Side-chain variation in a nanobody directed at a CSD domain-containing protein

The target was a CSD domain-containing protein, represented by this sequence: MATGVVKWWNSEKGYGFIQVDDGSPDIFVHFSGLQTGQNGLEENQKVEFVVSQGTRGAQAVEVRALD

The starting nanobody, numbered sequentially rather than by an antibody scheme, was: EVQLVESGGGLVQPGGSLRLSCAASGRISDISLTAWYRQAPGKGRELVAGIFRSGSTNYADSVKGRFTISRDNAKNTLYLQMNSLRPEDTAVYYCAASGDRRIFQGYFHYALFDYWGQGTLVTVSS

Modelled complex:
């Protein structure tokens, strides 16, 4: 599990980027990578997530907001 | 607005080569990333290769070592050099671009792309 802060979120297109707490490069998140019940993200929202590495690059999956 | 026009498709024998071009016009200063997608008959559209504004590139596993994406910023043109073509490369090839300037690098997700060309057909057949 990794943590970070939503850097920005495009609610119209359902994607954004997370600033990773450990200083790793910003990571892409798509709406489909949000946990069930997470209906979107907001700028500056704290999140936890799993890094999924693939041929298209790295993205955040299983993303949920932290209270 | 951005307009994208592909060219360079055609019929080619297995083992042959083609170079696709994608000319961009309009508000091209907003483009953050560009990519080539392809769609074979009866299949979904899949990423072939992409290049971010950062210069980072990404290739589908099926084309690595055979295809090369490049961009000529002076001509606002995206290229795909396709070598060692196979029948499975037969598809309509689409140029795509994102106008979201906040994107510098990251991941080539279909949702990132706002602009699409009309496509150019590549047929690889003996």
């Amino acid at each position: 599990m990794a943590t970070g802060v939503v850097k920005w979120w495009n609610s119209e297109k359902g994607y954004g980027f997370i600033q990773v707490d450990d200083g790793s490069p910003d990571i892409f998140v798509h709406f489909s990578g949000l946990q069930t019940g997470q209906n979107g993200l907001e700028e500056n929202q704290k999140v936890e997530f799993v890094v999924s590495q693939g041929t298209r690059g790295a993205q955040a999956v299983e993303v949920r907001a932290l209270d | 607005e951005v307009q994208l026009v592909e060219s360079g498709g055609g019929l080619v024998q297995p083992g042959g080569s083609l170079r696709l071009s994608c000319a961009a016009s309009g508000r091209i200063s907003d483009i953050s990333l560009t990519a080539w997608y392809r769609q074979a008959p009866g299949k979904g559209r899949e990423l072939v290769a992409g290049i971010f504004r950062s210069g980072s590139t990404n290739y589908a596993d099926s084309v690595k070592g055979r295809f090369t994406i490049s961009r000529d910023n002076a001509k606002n043109t995206l290229y795909l050099q396709m070598n060692s073509l196979r029948p499975e490369d037969t598809a309509v090839y689409y140029c795509a671009a994102s106008g979201d300037r906040r994107i510098f690098q990251g991941y080539f997700h279909y949702a990132l792309f706002d602009y699409w060309g009309q496509g150019t057909l590549v047929t690889v057949s003996s």

Nothing was measured experimentally; all structures and effects on binding were computed predictions.

The first step combined p.Asn58Gln in CDR2 with p.Arg102Met in CDR3, and the net result was poorer predicted binding than the starting design, which served as the baseline. One mutation lengthened an amide side chain, while the other replaced a positive charge with a flexible, nonpolar thioether. Neither design could be placed reliably on the target, so the loss could not be traced to a contact or to either mutation.

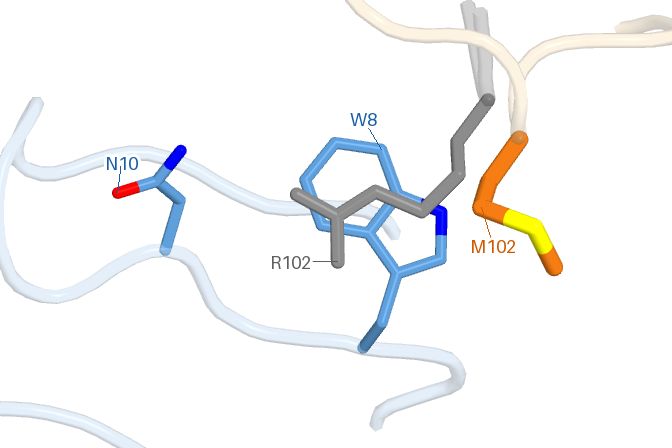
The p.Arg102Met site, with the old side chain in gray, the new one in orange, and target residues Trp8 and Asn10 in blue. The close-ups each come from a single predicted structure, whose polar contacts are dashed; the text goes by what most predictions agree on, which may be fewer bonds.

The second step evaluated p.Arg102Tyr, and the resulting nanobody was modelled as a looser binder than the baseline. Tyrosine retained some hydrogen-bonding capacity but lacked the charge and flexibility of arginine. The binding mode remained uncertain, leaving open which property mattered.

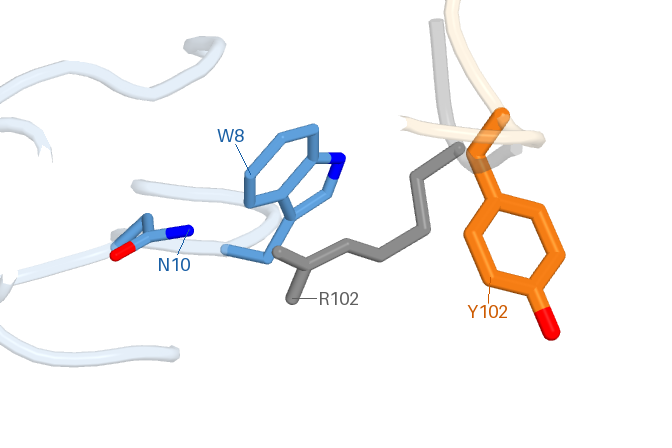
The p.Arg102Tyr site with target residues Trp8 and Asn10.

For p.Arg102Trp, predicted affinity was compromised. The indole offered a broad surface for packing, yet no dependable binding geometry emerged, which suggested that aromatic bulk was no substitute for arginine in this part of CDR3.

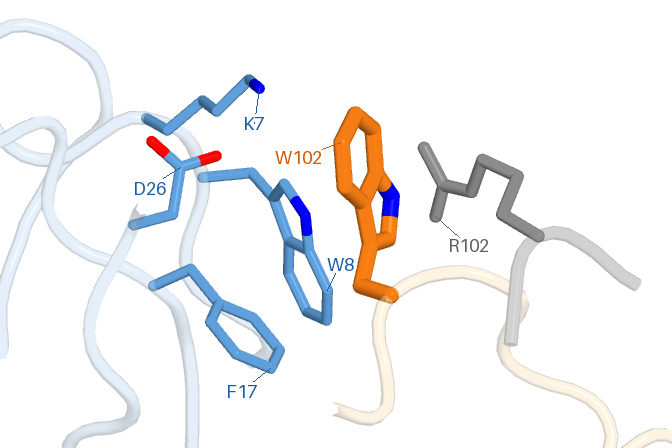
Overlay for p.Arg102Trp with target residues Lys7, Trp8, Phe17 and Asp26.

Introducing p.Phe108Asn, further along CDR3, lowered the computed affinity. A hydrophobic ring gave way to a small polar amide. The loss of nonpolar character may have been responsible, although no contacts could be assigned to either residue.

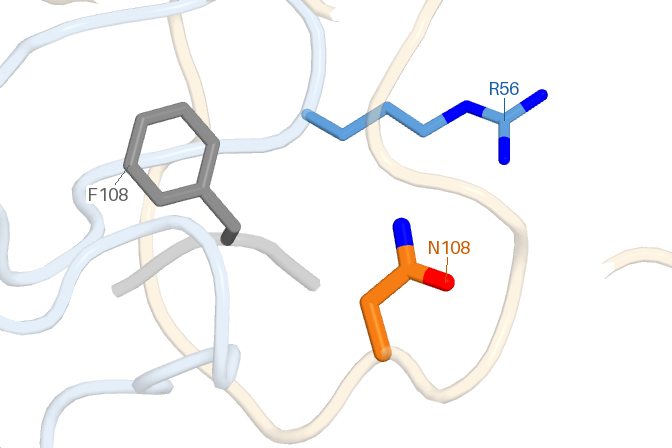
Overlay for p.Phe108Asn with target residue Arg56.

The CDR3 pair p.Tyr107Thr and p.Leu112Ile gave predicted binding that was probably indistinguishable from the baseline. Both introduced β-branched side chains, and the first also removed an aromatic ring. With the complex still unresolved, two neutral changes could not be told from two opposing ones, and the starting design was kept.

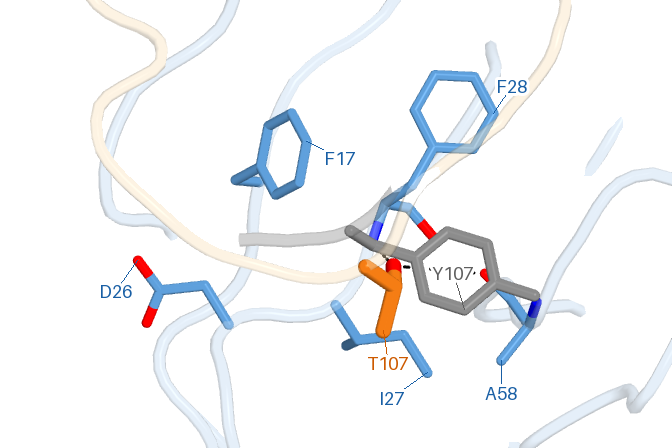
Overlay for p.Tyr107Thr with target residues Phe17, Asp26, Ile27, Phe28 and Ala58.

The outcome of p.Asp100Gly was poorer predicted binding. Glycine removed a carboxylate from CDR3 and gave the backbone more freedom. Either a lost polar interaction or a more mobile loop could have been costly, but the structures were too uncertain to decide.

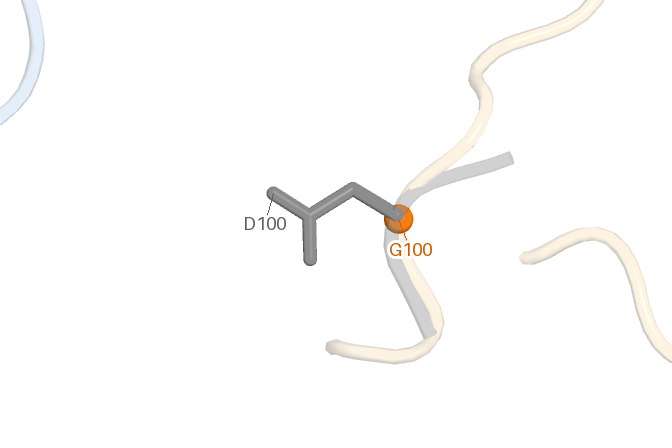
Overlay for p.Asp100Gly, with no target residue near enough to be drawn.

The next step evaluated p.Ile103Lys together with p.Gln105Trp, and the variant was expected to bind more loosely than the baseline. It put a charge at a hydrophobic CDR3 position and a bulky ring at a polar one. No trustworthy contacts were available, and the two effects could not be separated.

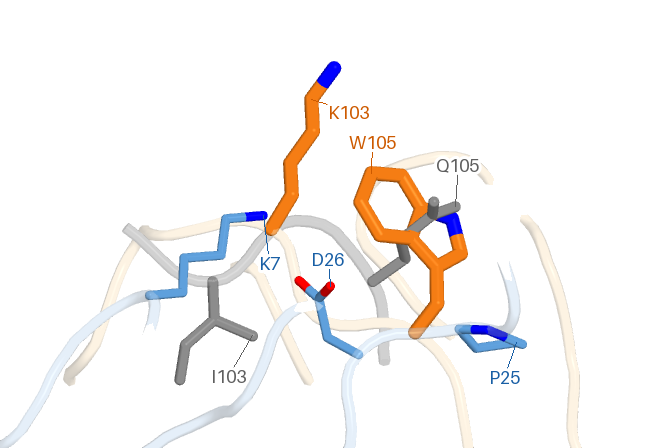
Overlay for p.Ile103Lys and p.Gln105Trp with target residues Lys7, Pro25 and Asp26.

With p.Arg102Phe, modelled affinity was reduced, again without a well-defined complex. Phenylalanine thus followed tyrosine and tryptophan. Since all three rings fared worse whatever their polarity, the position plausibly benefited from the charge or flexible reach of arginine.

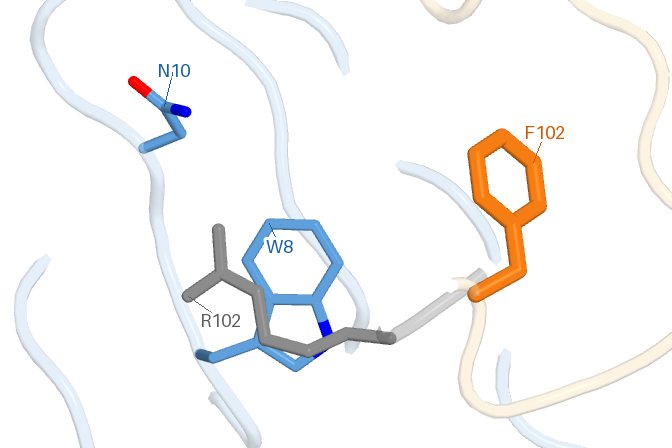
The p.Arg102Phe site with target residues Trp8 and Asn10.

Introducing p.Phe108Glu and p.Ala111Leu into CDR3 lowered the predicted affinity, and the placement of the binder stayed doubtful. The exchange of phenylalanine for a charged residue echoed the earlier polar substitution at position 108, but the larger side chain at position 111 could equally have contributed.

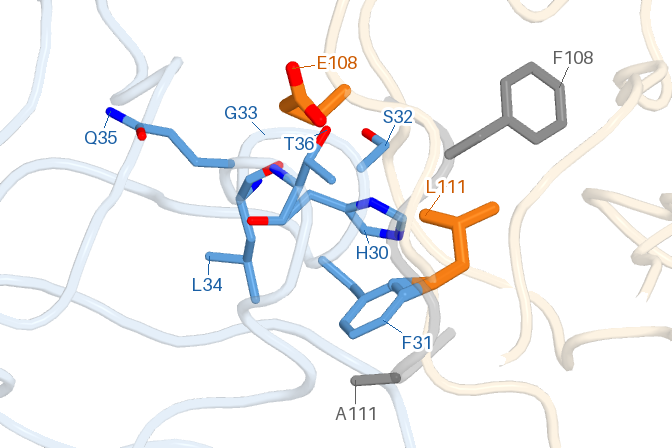
Overlay for p.Phe108Glu and p.Ala111Leu with target residues His30 through Thr36.

The combination of p.Asp100Ile and p.Gln105Ile was predicted to be probably looser in binding than the baseline. Two CDR3 side chains able to form hydrogen bonds became branched hydrocarbons. This hinted that polarity was useful at one or both positions, though no reliable contacts supported the inference.

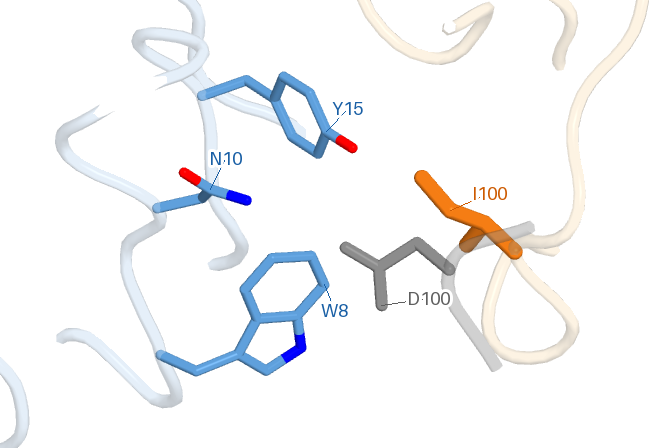
The p.Asp100Ile site with target residues Trp8, Asn10 and Tyr15.

For p.Asp100Lys, the result was poorer computed binding. The mutation reversed the charge and lengthened the side chain, and the binding mode was still undetermined. Taken with the glycine and isoleucine variants, it suggested a preference for a short acidic residue. None of the mutations so far had been carried forward.

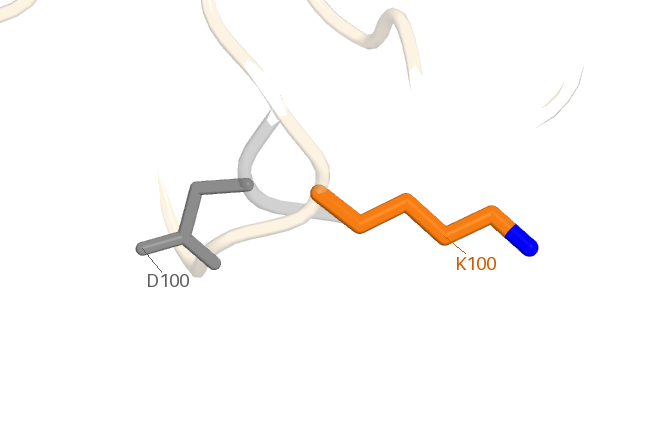
Overlay for p.Asp100Lys, with no target residue within drawing distance.

The following step evaluated p.Tyr107Ser, and the resulting nanobody was predicted to bind more tightly than the baseline. Whereas the tyrosine design had no credible placement, this variant adopted a defined one. Binder Ser107 formed a main-chain to main-chain hydrogen bond with target Asp26, rested against the target's strand residues Ile27 and Ala58, and hydrogen-bonded to the backbone of Phe28 and Ala58.

A small hydroxyl-bearing residue probably let CDR3 approach the target's main chain more closely than a tyrosine ring allowed. Threonine had brought no such gain, perhaps because its extra methyl group crowded the site or because the accompanying p.Leu112Ile offset a benefit. The serine variant became the baseline.

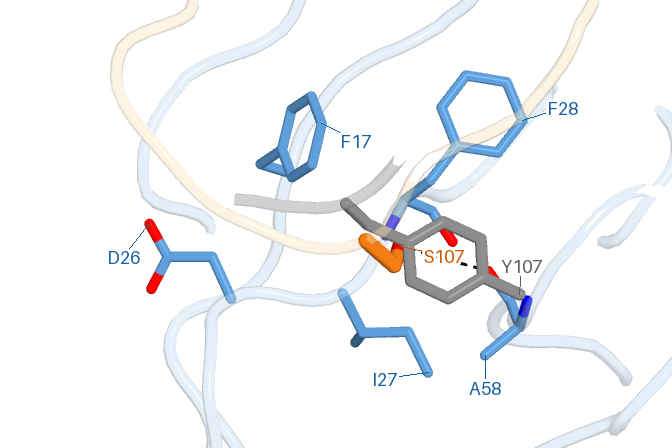
Overlay for p.Tyr107Ser with target residues Phe17, Asp26, Ile27, Phe28 and Ala58.

For p.His109Met, also in CDR3, predicted affinity was severely compromised. Binder His109 had lain against target Phe28, Arg56 and Gln59 and formed a hydrogen bond with Gln59. With methionine, the complex could no longer be modelled with confidence. A flat, polar ring apparently suited this mixed aromatic and polar patch much better than a flexible nonpolar chain, and histidine was retained.

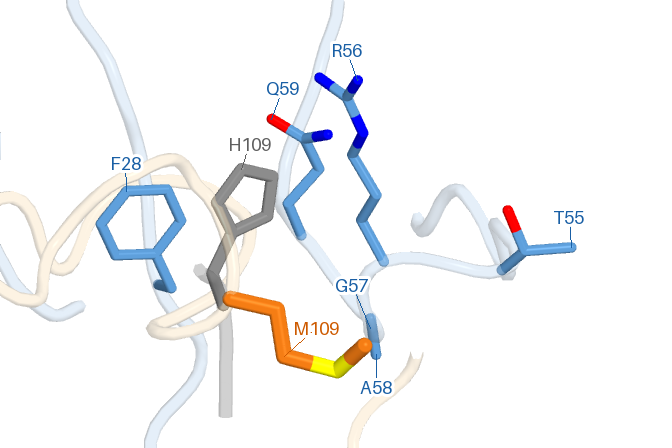
Overlay for p.His109Met with target residues Phe28 and Thr55 through Gln59.

Introducing p.Phe108His sharply lowered the expected affinity. Binder Phe108 had only grazed target Arg56, Gly57 and Ala58, yet the histidine variant lost its defined binding mode. Such light contacts did not explain so large an effect. As with asparagine and glutamate, a more polar residue may have disturbed the conformation of CDR3 itself. The baseline was unchanged.

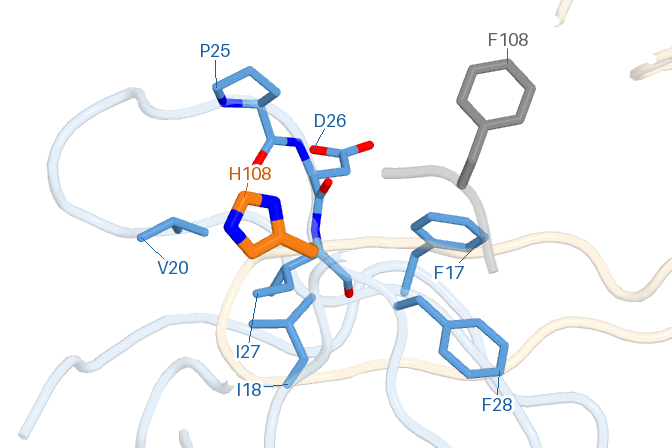
Overlay for p.Phe108His with target residues Phe17, Ile18, Val20 and Pro25 through Phe28.

The CDR3 pair p.Phe104Thr and p.Ala111Glu yielded a binder that was, by prediction, probably tighter than the baseline. Binder Phe104 had made no persistent contact with the target, whereas Thr104 hydrogen-bonded to Lys7 on a target strand. Binder Ala111 had merely brushed target Tyr15 and Phe28, whereas the longer Glu111 packed against Phe28 and His30. The nanobody framework also engaged: its Tyr37 lay against target Arg56 and hydrogen-bonded to that residue's backbone, and its Leu47 formed a main-chain hydrogen bond with target Thr55.

Replacing an unengaged ring with a partner for lysine and extending the reach of position 111 were both plausible benefits, but neither was tested alone. Both mutations joined Ser107 in the baseline.

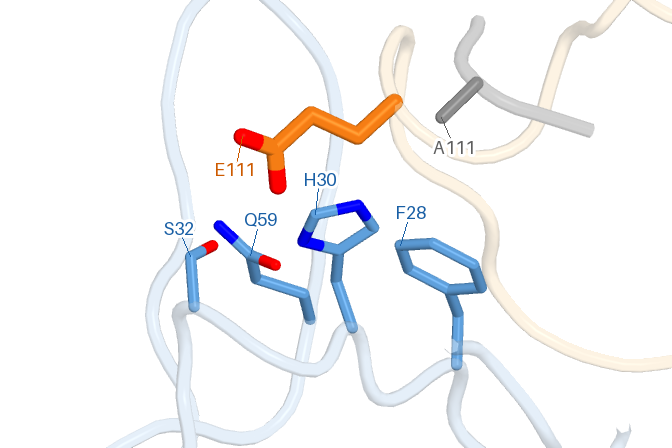
The p.Ala111Glu site with target residues Phe28, His30, Ser32 and Gln59.

The outcome of p.Phe108Ile was greatly improved predicted binding. In the baseline, binder Phe108 now shared a backbone hydrogen bond with target Ala58, while Ile108 made only glancing contact with Arg56, Gly57 and Ala58. The framework contacts of binder Tyr37 and Leu47 also disappeared, so the contacts did not account for the gain. A hydrophobic, β-branched residue may have held CDR3 in a more suitable shape, a reading consistent with the poorer results for asparagine, glutamate and histidine. The mutation was carried forward.

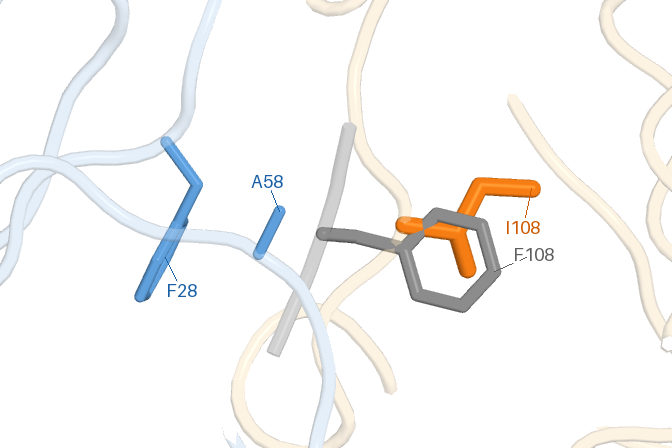
The p.Phe108Ile site with target residues Phe28 and Ala58.

The next step evaluated p.Ile103Leu, and the variant was modelled as a looser binder than the baseline. Binder Ile103 had packed against target Trp8, and Leu103 kept that contact while also reaching Phe17. Touching more of this aromatic surface therefore brought no advantage. Moving the branch point may have altered the fit against Trp8 or the local backbone preference, and isoleucine was kept.

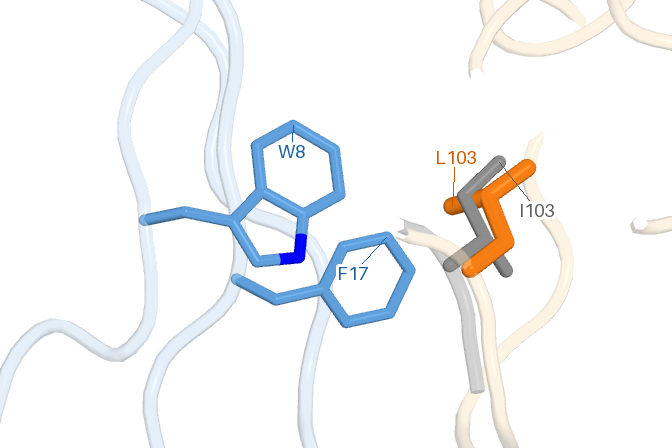
The p.Ile103Leu site with target residues Trp8 and Phe17.

The best design overall carried p.Phe104Thr, p.Tyr107Ser, p.Phe108Ile and p.Ala111Glu. Its interface was modelled with confidence, and it was predicted to bind far better than the starting nanobody. Its sequence was: EVQLVESGGGLVQPGGSLRLSCAASGRISDISLTAWYRQAPGKGRELVAGIFRSGSTNYADSVKGRFTISRDNAKNTLYLQMNSLRPEDTAVYYCAASGDRRITQGSIHYELFDYWGQGTLVTVSS

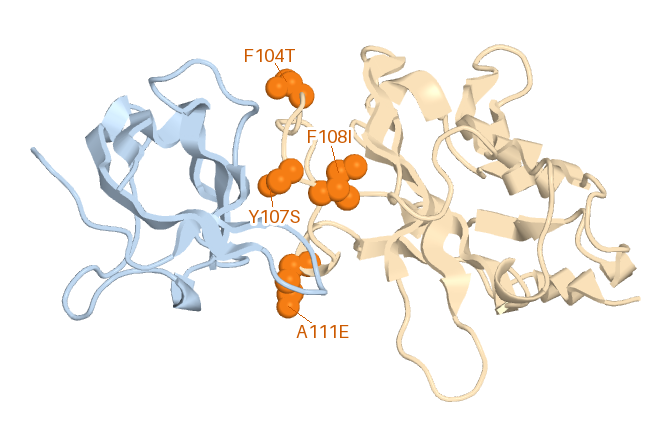
The whole final complex, with the target in pale blue, the binder in pale orange and the side chains that differ from the start as orange spheres.

Taken together, the predictions favored a CDR3 that covered the aromatic residues on the target's strands and made polar contacts around them. Binder Asp100, Arg102 and Ile103 gathered on target Trp8, with Asp100 also hydrogen-bonding to Asn10 and Arg102 making a backbone hydrogen bond to Trp8. Binder Leu112 covered target Tyr15, Phe17 and Phe28, while binder His109 and Glu111 also met Phe28. The target's loop residue Arg56 was held by packing from His109 and Tyr110, a main-chain hydrogen bond with Tyr110 and a salt bridge with Glu111. Binder Thr104 and Gln105 hydrogen-bonded to target Lys7 and Asp26, respectively, and binder Asp114 formed a salt bridge with target Lys13.

The clearest predicted preferences in the binder were for a small serine at position 107 to bond with the target's backbone, a hydrophobic isoleucine at 108 despite its slight contact, and histidine at 109. Aspartate at 100, arginine at 102 and isoleucine at 103 were best left in place, and threonine at 104 and glutamate at 111 were favored as a pair. The predictions argued against tyrosine at 107, polar residues at 108, methionine at 109, aromatic rings at 102, leucine at 103 and removal of the acid at 100. Hydrophobic replacements for Gln105 also appeared unfavorable, although they were examined only alongside other mutations.